The target was a helix-turn-helix domain-containing protein from Enterobacterales.

Target sequence: MTIATKKKKEYQDDDLLTIDDVCEIIGGISPKTLADWNNNHRHKATLAPIRFTSKMVRYEYKNVKAFIEKCRSSY

Starting antibody Fv, with heavy chain (HC) and light chain (LC) each numbered sequentially: VH: QVQLVQSGAEVKKPGASVKVSCKAFGYNSTGRAIHWVRQAPGQGLEWVGWINLSVGLTNYAQKFQGRVTMTRDTSISTAYMELSRLRSDDTAVYYCARINSEIGAADIWGQGTMVTVSS VL: DIQMTQSPSSVSASVGDRVTIACRASESVGSALNWYQQRPGKAPQLLIYAADTLQSGVPSRFSGSGSGTDFTLTINSLQPEDFATYYCQQTWMPNFTFGGGTKLEIK

Modelled complex:
């Protein structure tokens, strides 16, 4: 398996995104905000963070897109 | 140093469309989202939406859904906001802004583009 | 949508006064709350992010406080350049809504 050396411009649904990737994609939110979402956001189950260690958290691109849509549609 | 430079003022008739550009200089991977915020004369700031320049994802305020389209041209680091079916209450200054994802706040703003809709 | 309500909508004050501006969110936004200053005819400028952290170059007479739903911006010892309109903004939801603004006018 080849390890990706750079962030992609076009993500596939199963791509694993870092905290910084997600912050950039979702309008430029801060890492502090993203971390607080894990405990306090009503759509956190959709975002579905994958915690490998206390400091290594990843997000699937499909879940990030679904999270944005949930936030939009729950008006 | 990130700098946002917007296209010039526009005068439009009701029913027309307007497309405002926002060119980013010195842009990097942080803060790749461009937000659009408008301000009608004498009124407050109103968030219109954002576009991520890298992947093209968008998010629009509900009142603009169906009338606003945000696009980008990554080769020239430029974001666009197009608003269609204009009416007089769309008269406003339209700002683009970069939200710095390290702090989660808009630390760089374009100079604003006045769009006047009059019959 | 998270509605952001600012109060008062306007305030008259004198140079040297202490002014407090309130911002209330319709649901918790944690600490994801920013304050902007806008002088007439100018683009907004960032004052405070993350509820209480001053942006670089902002004078220490500005301070922010609060978390959850209730936030305040305080200006100690008002200066002539502080007569402007102030906006709060939440960044908790991806639809980054603003408060209605508070106009600070010279008495």

All structures and binding effects described here were predicted by computation, and none was measured in a laboratory.

## HC S101T

After HC S101T, the binder was predicted to hold the target about as tightly as the starting design, the first baseline. In CDR-H3, the serine lay against target C23 and G28, whereas threonine kept only the G28 contact. Elsewhere, HC S54 and V55 reached target K9, and HC N59 met target I68. These shifts brought no net benefit, and serine was retained.

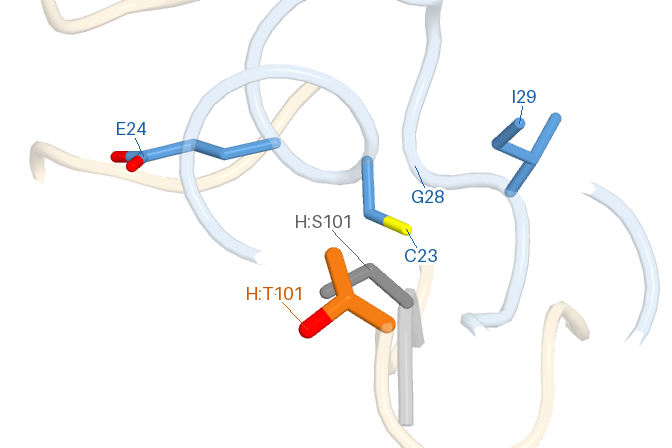
HC S101T with target C23, E24, G28 and I29, showing the old side chain in gray, the new one in orange and target residues in blue. Here and below, any dashes link polar atoms that lie close in one sampled model; the text follows the consensus of the predictions, so the two can differ.

## LC D52S

With LC D52S, engagement with the target was expected to be preserved. Neither aspartate nor serine made a lasting target contact from this CDR-L2 position, although HC N59 again settled against target I68. The negative charge probably lay too far from the target for its removal to matter. The baseline stood.

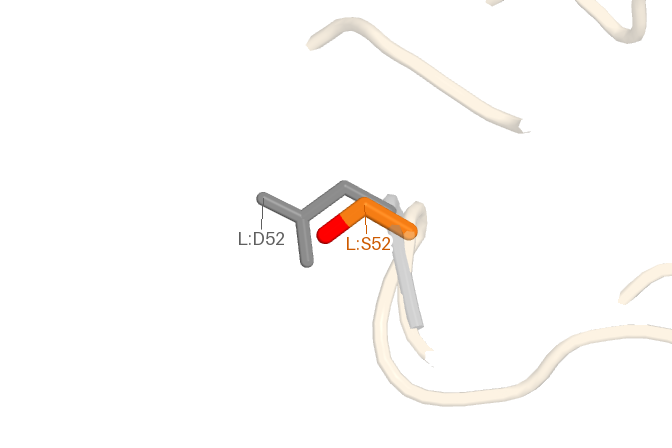
LC D52S, with no target residue near enough to be drawn.

## HC V55W

Calculations indicated that HC V55W was neutral toward complex formation. Valine in CDR-H2 rested on target Y11, and tryptophan extended that contact to target D21 and I25. The site thus had room for a large ring, but covering more surface did not translate into better predicted binding. Valine stayed.

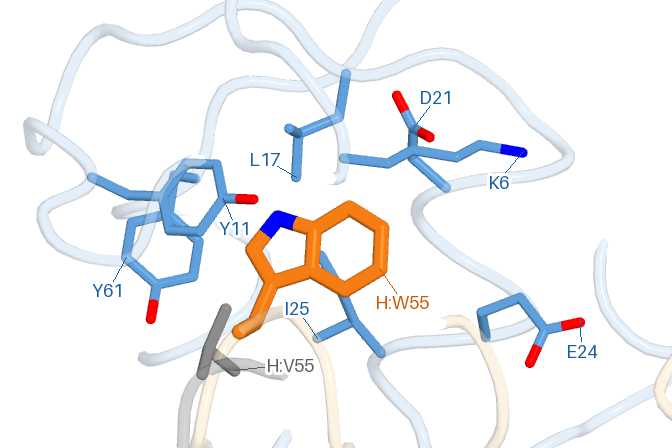
HC V55W with target K6, Y11, L17, D21, E24, I25 and Y61.

## LC S31K

For LC S31K, modelled binding persisted unchanged relative to the baseline. The CDR-L1 serine only grazed target K32, and lysine found no stable partner, as might be expected beside another positive charge. Elsewhere, HC V55 met target K9 and HC N59 met target I68, while HC framework residue R72 approached the similarly charged target K8. The replacement was not kept.

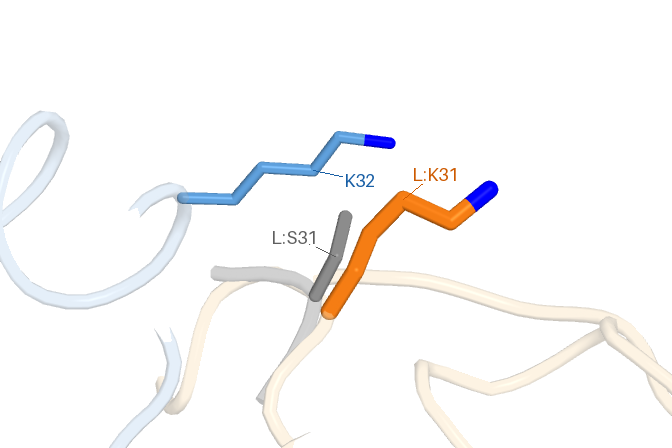
LC S31K with target K32.

## HC W50K

Predicted binding after HC W50K was worse than that of the baseline. The CDR-H2 tryptophan lay across target I25, I26, G27 and I68, a largely nonpolar patch well suited to a broad aromatic ring. The lysine variant could not be placed reliably on the target, so its contacts were unknown. A flexible, charged side chain was presumably a poor cover for this patch, and tryptophan was retained.

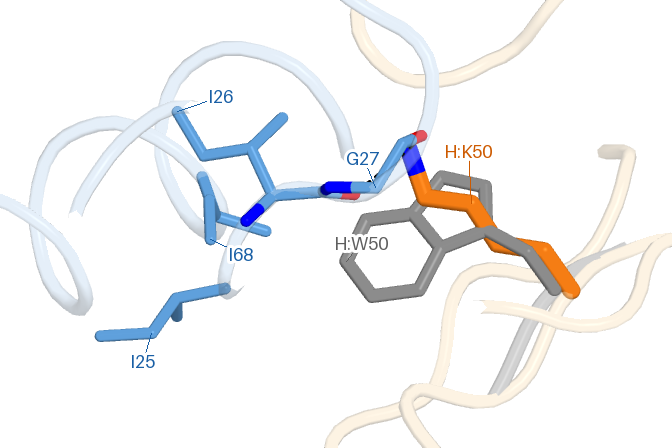
HC W50K with target I25, I26, G27 and I68.

## HC S101F

After HC S101F, the modelled binder held on about as firmly as the baseline did. Phenylalanine kept the serine's contacts with target C23 and G28 and added target D20 and E24. HC V55 also touched target K9, and HC R72 drew near the like charge of target K8. The ring's new neighbors were acidic and may have offered it little hydrophobic reward. With neither threonine nor phenylalanine showing an advantage, serine remained.

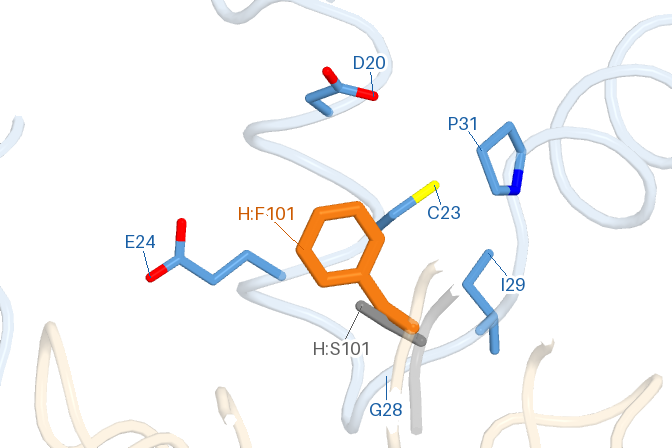
HC S101F with target D20, C23, E24, G28, I29 and P31.

## HC I99V

When the binder took on HC I99V, its engagement with the target was predicted to be enhanced. Both side chains pressed on target G28 from CDR-H3, and the differences appeared elsewhere. HC S54 formed a backbone-to-backbone hydrogen bond with target K9, HC N59 contacted target I68, and HC Q62 hydrogen-bonded to the backbone of target Y75.

Trimming one carbon may have let the antibody seat more comfortably against the glycine. The contacts did not settle this, since those with K9 and I68 had also appeared in neutral variants. HC I99V was carried forward as the new baseline.

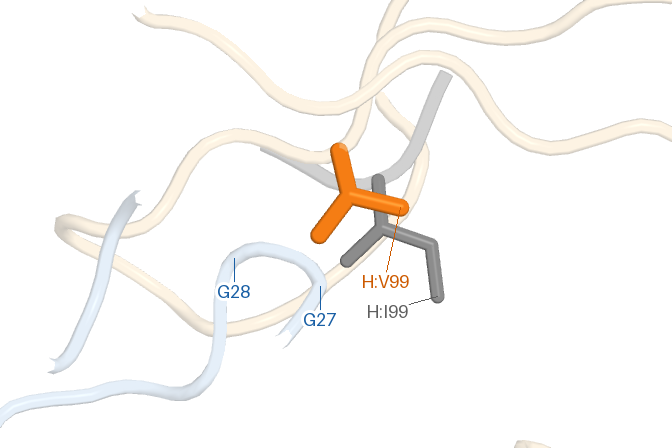
HC I99V with target G27 and G28.

## LC W92V

Calculations indicated that LC W92V strongly disfavored complex formation. The CDR-L3 tryptophan spread over target D36, W37, N40 and H41, and its backbone hydrogen-bonded to W37. Valine preserved only the hydrogen bond. HC H35 also lost its packing against target G27, and HC Q62 its bond to target Y75.

Valine, though hydrophobic, was apparently too short to span this stretch of helix and the adjoining loop, and the backbone bond could not compensate. Tryptophan stayed in the baseline.

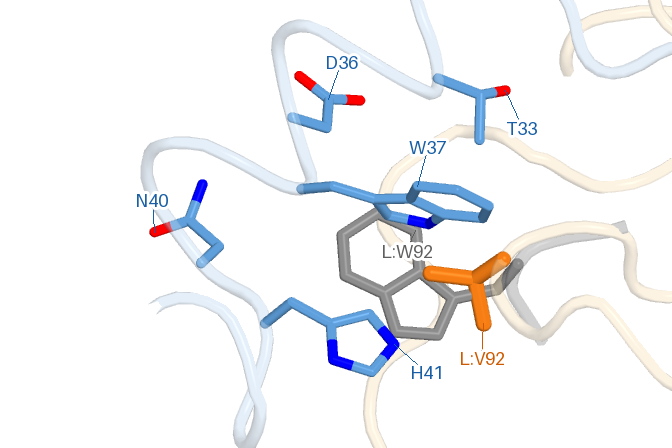
LC W92V with target T33, D36, W37, N40 and H41.

## LC P94F

For LC P94F, computed binding deteriorated relative to the baseline. Proline in CDR-L3 nestled against target I26, W37 and C71. Phenylalanine kept these neighbors and added target F67 and I68, but the heavy chain gave ground. Packing was lost between HC W50 and target I68 and between HC H35 and target G27, as was the backbone bond from HC S54 to target K9.

The larger ring may have crowded its neighbors, or the loop may have needed the rigidity of proline. The replacement was set aside despite its broader local contact.

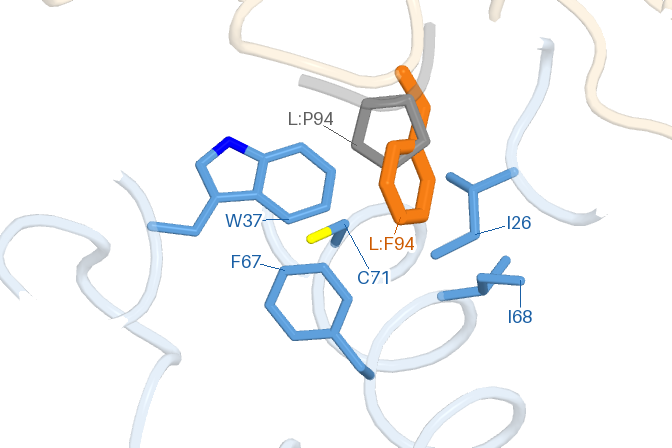
LC P94F with target I26, W37, F67, I68 and C71.

## LC F96R

Binding after LC F96R was predicted to be better than that of the baseline. The CDR-L3 phenylalanine had leaned on target G27 and I29, whereas arginine hydrogen-bonded to the backbone of target G27 and G28. LC P94 gained contact with target F67, while HC H35 ceased packing against target G27 and HC Q62 released target Y75.

Glycines leave the main chain accessible, and arginine is well equipped to donate hydrogen bonds to carbonyl oxygens. That pairing probably suited the loop better than a nonpolar ring did. LC F96R joined HC I99V in the baseline.

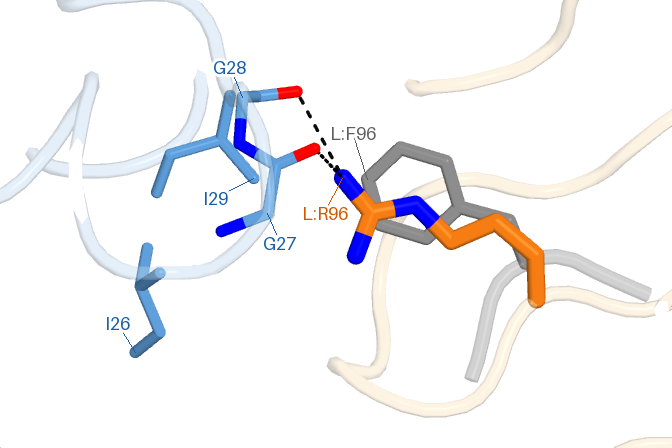
LC F96R with target I26, G27, G28 and I29.

## HC G31Y

After HC G31Y, the binder was expected to grip the target about as tightly as the baseline did. Glycine in CDR-H1 made only glancing contact with target E24. Tyrosine instead lay against target K7, and HC S101 gained a hydrogen bond to target E24. Contact with a flexible loop lysine may have been worth little, and glycine was kept.

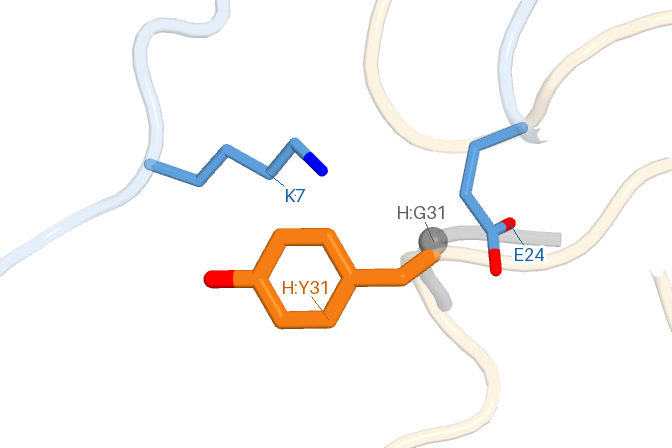
HC G31Y with target K7 and E24.

## HC N52T

With HC N52T, predicted engagement with the target was preserved. The CDR-H2 asparagine hydrogen-bonded to the backbone of target E24 and touched target I25, and threonine retained only the latter contact. Nearby, HC S54 formed a hydrogen bond to E24 and HC V55 met target K9 and I25, while HC S101 lost its packing against E24. The gains and losses seemed to cancel, and the baseline was unchanged.

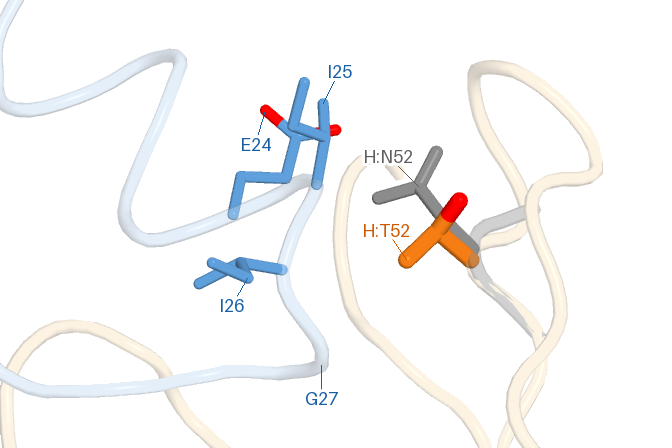
HC N52T with target E24, I25, I26 and G27.

## HC N52S

Calculations indicated that HC N52S favored complex formation. Like threonine, serine gave up the bond to the backbone of target E24 and stayed against target I25. Once more HC V55 gained contact with I25, and HC S101 lost contact with E24.

Because the neutral threonine variant shared these changes, they did not explain the difference. Serine, smaller than asparagine and lacking the branch of threonine, may simply have fitted more easily beside the target helix. HC N52S was added to the baseline.

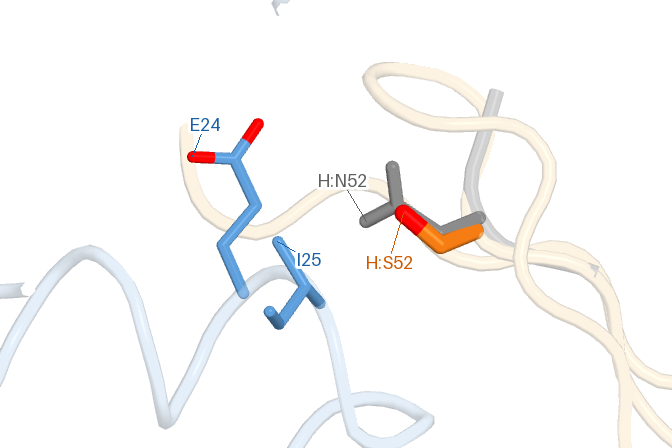
HC N52S with target E24 and I25.

## HC R32Y

For HC R32Y, predicted binding remained level with the baseline. This CDR-H1 arginine had formed a salt bridge with target E24 in the starting design, but in the current baseline it scarcely reached that residue. Tyrosine made no persistent target contact. There was probably little interaction left to lose, and the replacement was not adopted.

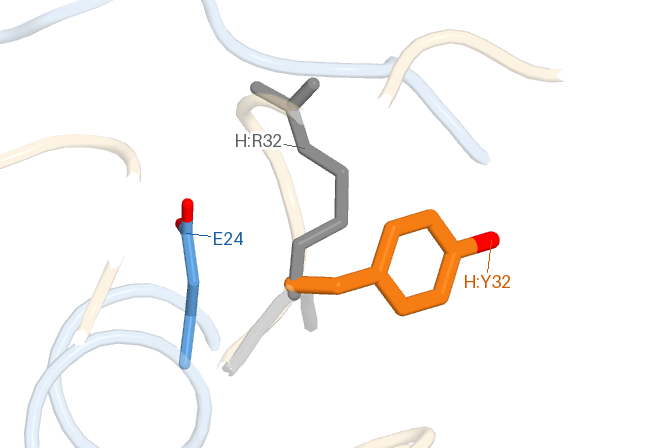
HC R32Y with target E24.

## LC G30S

Modelled binding after LC G30S was on par with that of the baseline. Glycine in CDR-L1 had no regular partner on the target, while serine hydrogen-bonded to target D36. LC P94 meanwhile lost contact with target I68. A hydrogen bond at the edge of an interface often just replaces one to water, which may account for the lack of benefit. Glycine remained.

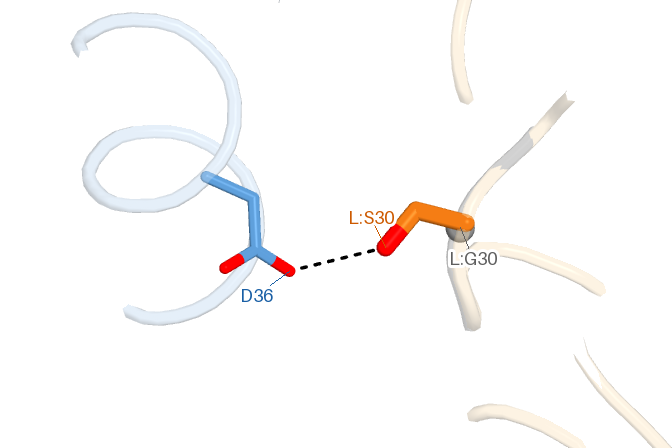
LC G30S with target D36.

## HC N59Y

After HC N59Y, the binder was predicted to hold the target more loosely than the baseline did. The CDR-H2 asparagine touched target I68 and hydrogen-bonded to target R72. Tyrosine lay along target I68, C71 and R72 and bonded to the backbone of C71 and R72, and the backbone of HC T58 also bonded to target R72.

The losses fell in other loops. HC S101 gave up its backbone bond with target S30, and LC E27 and M93 both parted from target Y75. Accommodating the ring may have shifted the antibody at the expense of these contacts. Asparagine was retained.

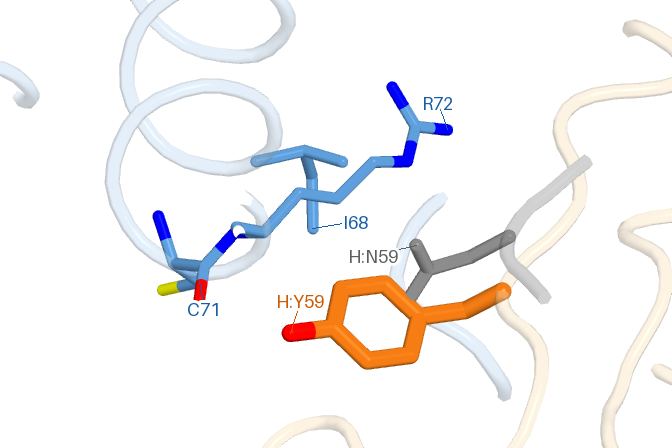
HC N59Y with target I68, C71 and R72.

## The resulting design

The best design overall carried HC N52S/I99V and LC F96R, and its predicted binding was far better than that of the starting design.

Final sequence: VH: QVQLVQSGAEVKKPGASVKVSCKAFGYNSTGRAIHWVRQAPGQGLEWVGWISLSVGLTNYAQKFQGRVTMTRDTSISTAYMELSRLRSDDTAVYYCARVNSEIGAADIWGQGTMVTVSS VL: DIQMTQSPSSVSASVGDRVTIACRASESVGSALNWYQQRPGKAPQLLIYAADTLQSGVPSRFSGSGSGTDFTLTINSLQPEDFATYYCQQTWMPNRTFGGGTKLEIK

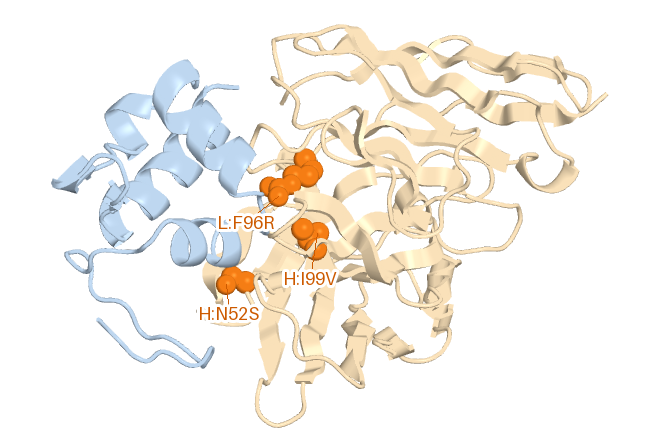
The whole final complex, with the target in pale blue, the binder in pale orange and the side chains that differ from the start as orange spheres.

The final interface, modelled with confidence, centered on the target loop from I26 to S30 and the neighboring helices. The predictions favored broad aromatic side chains at HC 50, over target I26, G27 and I68, and at LC 92, over target D36, W37, N40 and H41. Exchanging tryptophan for lysine at the former weakened predicted binding, and exchanging it for valine at the latter weakened it greatly. For the backbone of target G27 and G28, the calculations preferred a hydrogen-bond donor, arginine at LC 96, alongside the bond from HC H35 to G27.

Around these anchors, the predictions favored compact residues: valine at HC 99 against target G28, serine at HC 52 against target I25, proline at LC 94 against target F67, I68 and C71, and asparagine at HC 59 beside target I68 and R72. They argued against aromatic bulk at LC 94 and HC 59, where new local contacts came with losses elsewhere. Larger side chains at HC 31, 55 and 101 were tolerated without gain, as were the changes of charge or polarity at HC 32 and LC 30, 31 and 52. Predicted binding to this target appeared to depend more on the fit and chemistry of the central contacts than on covering additional surface.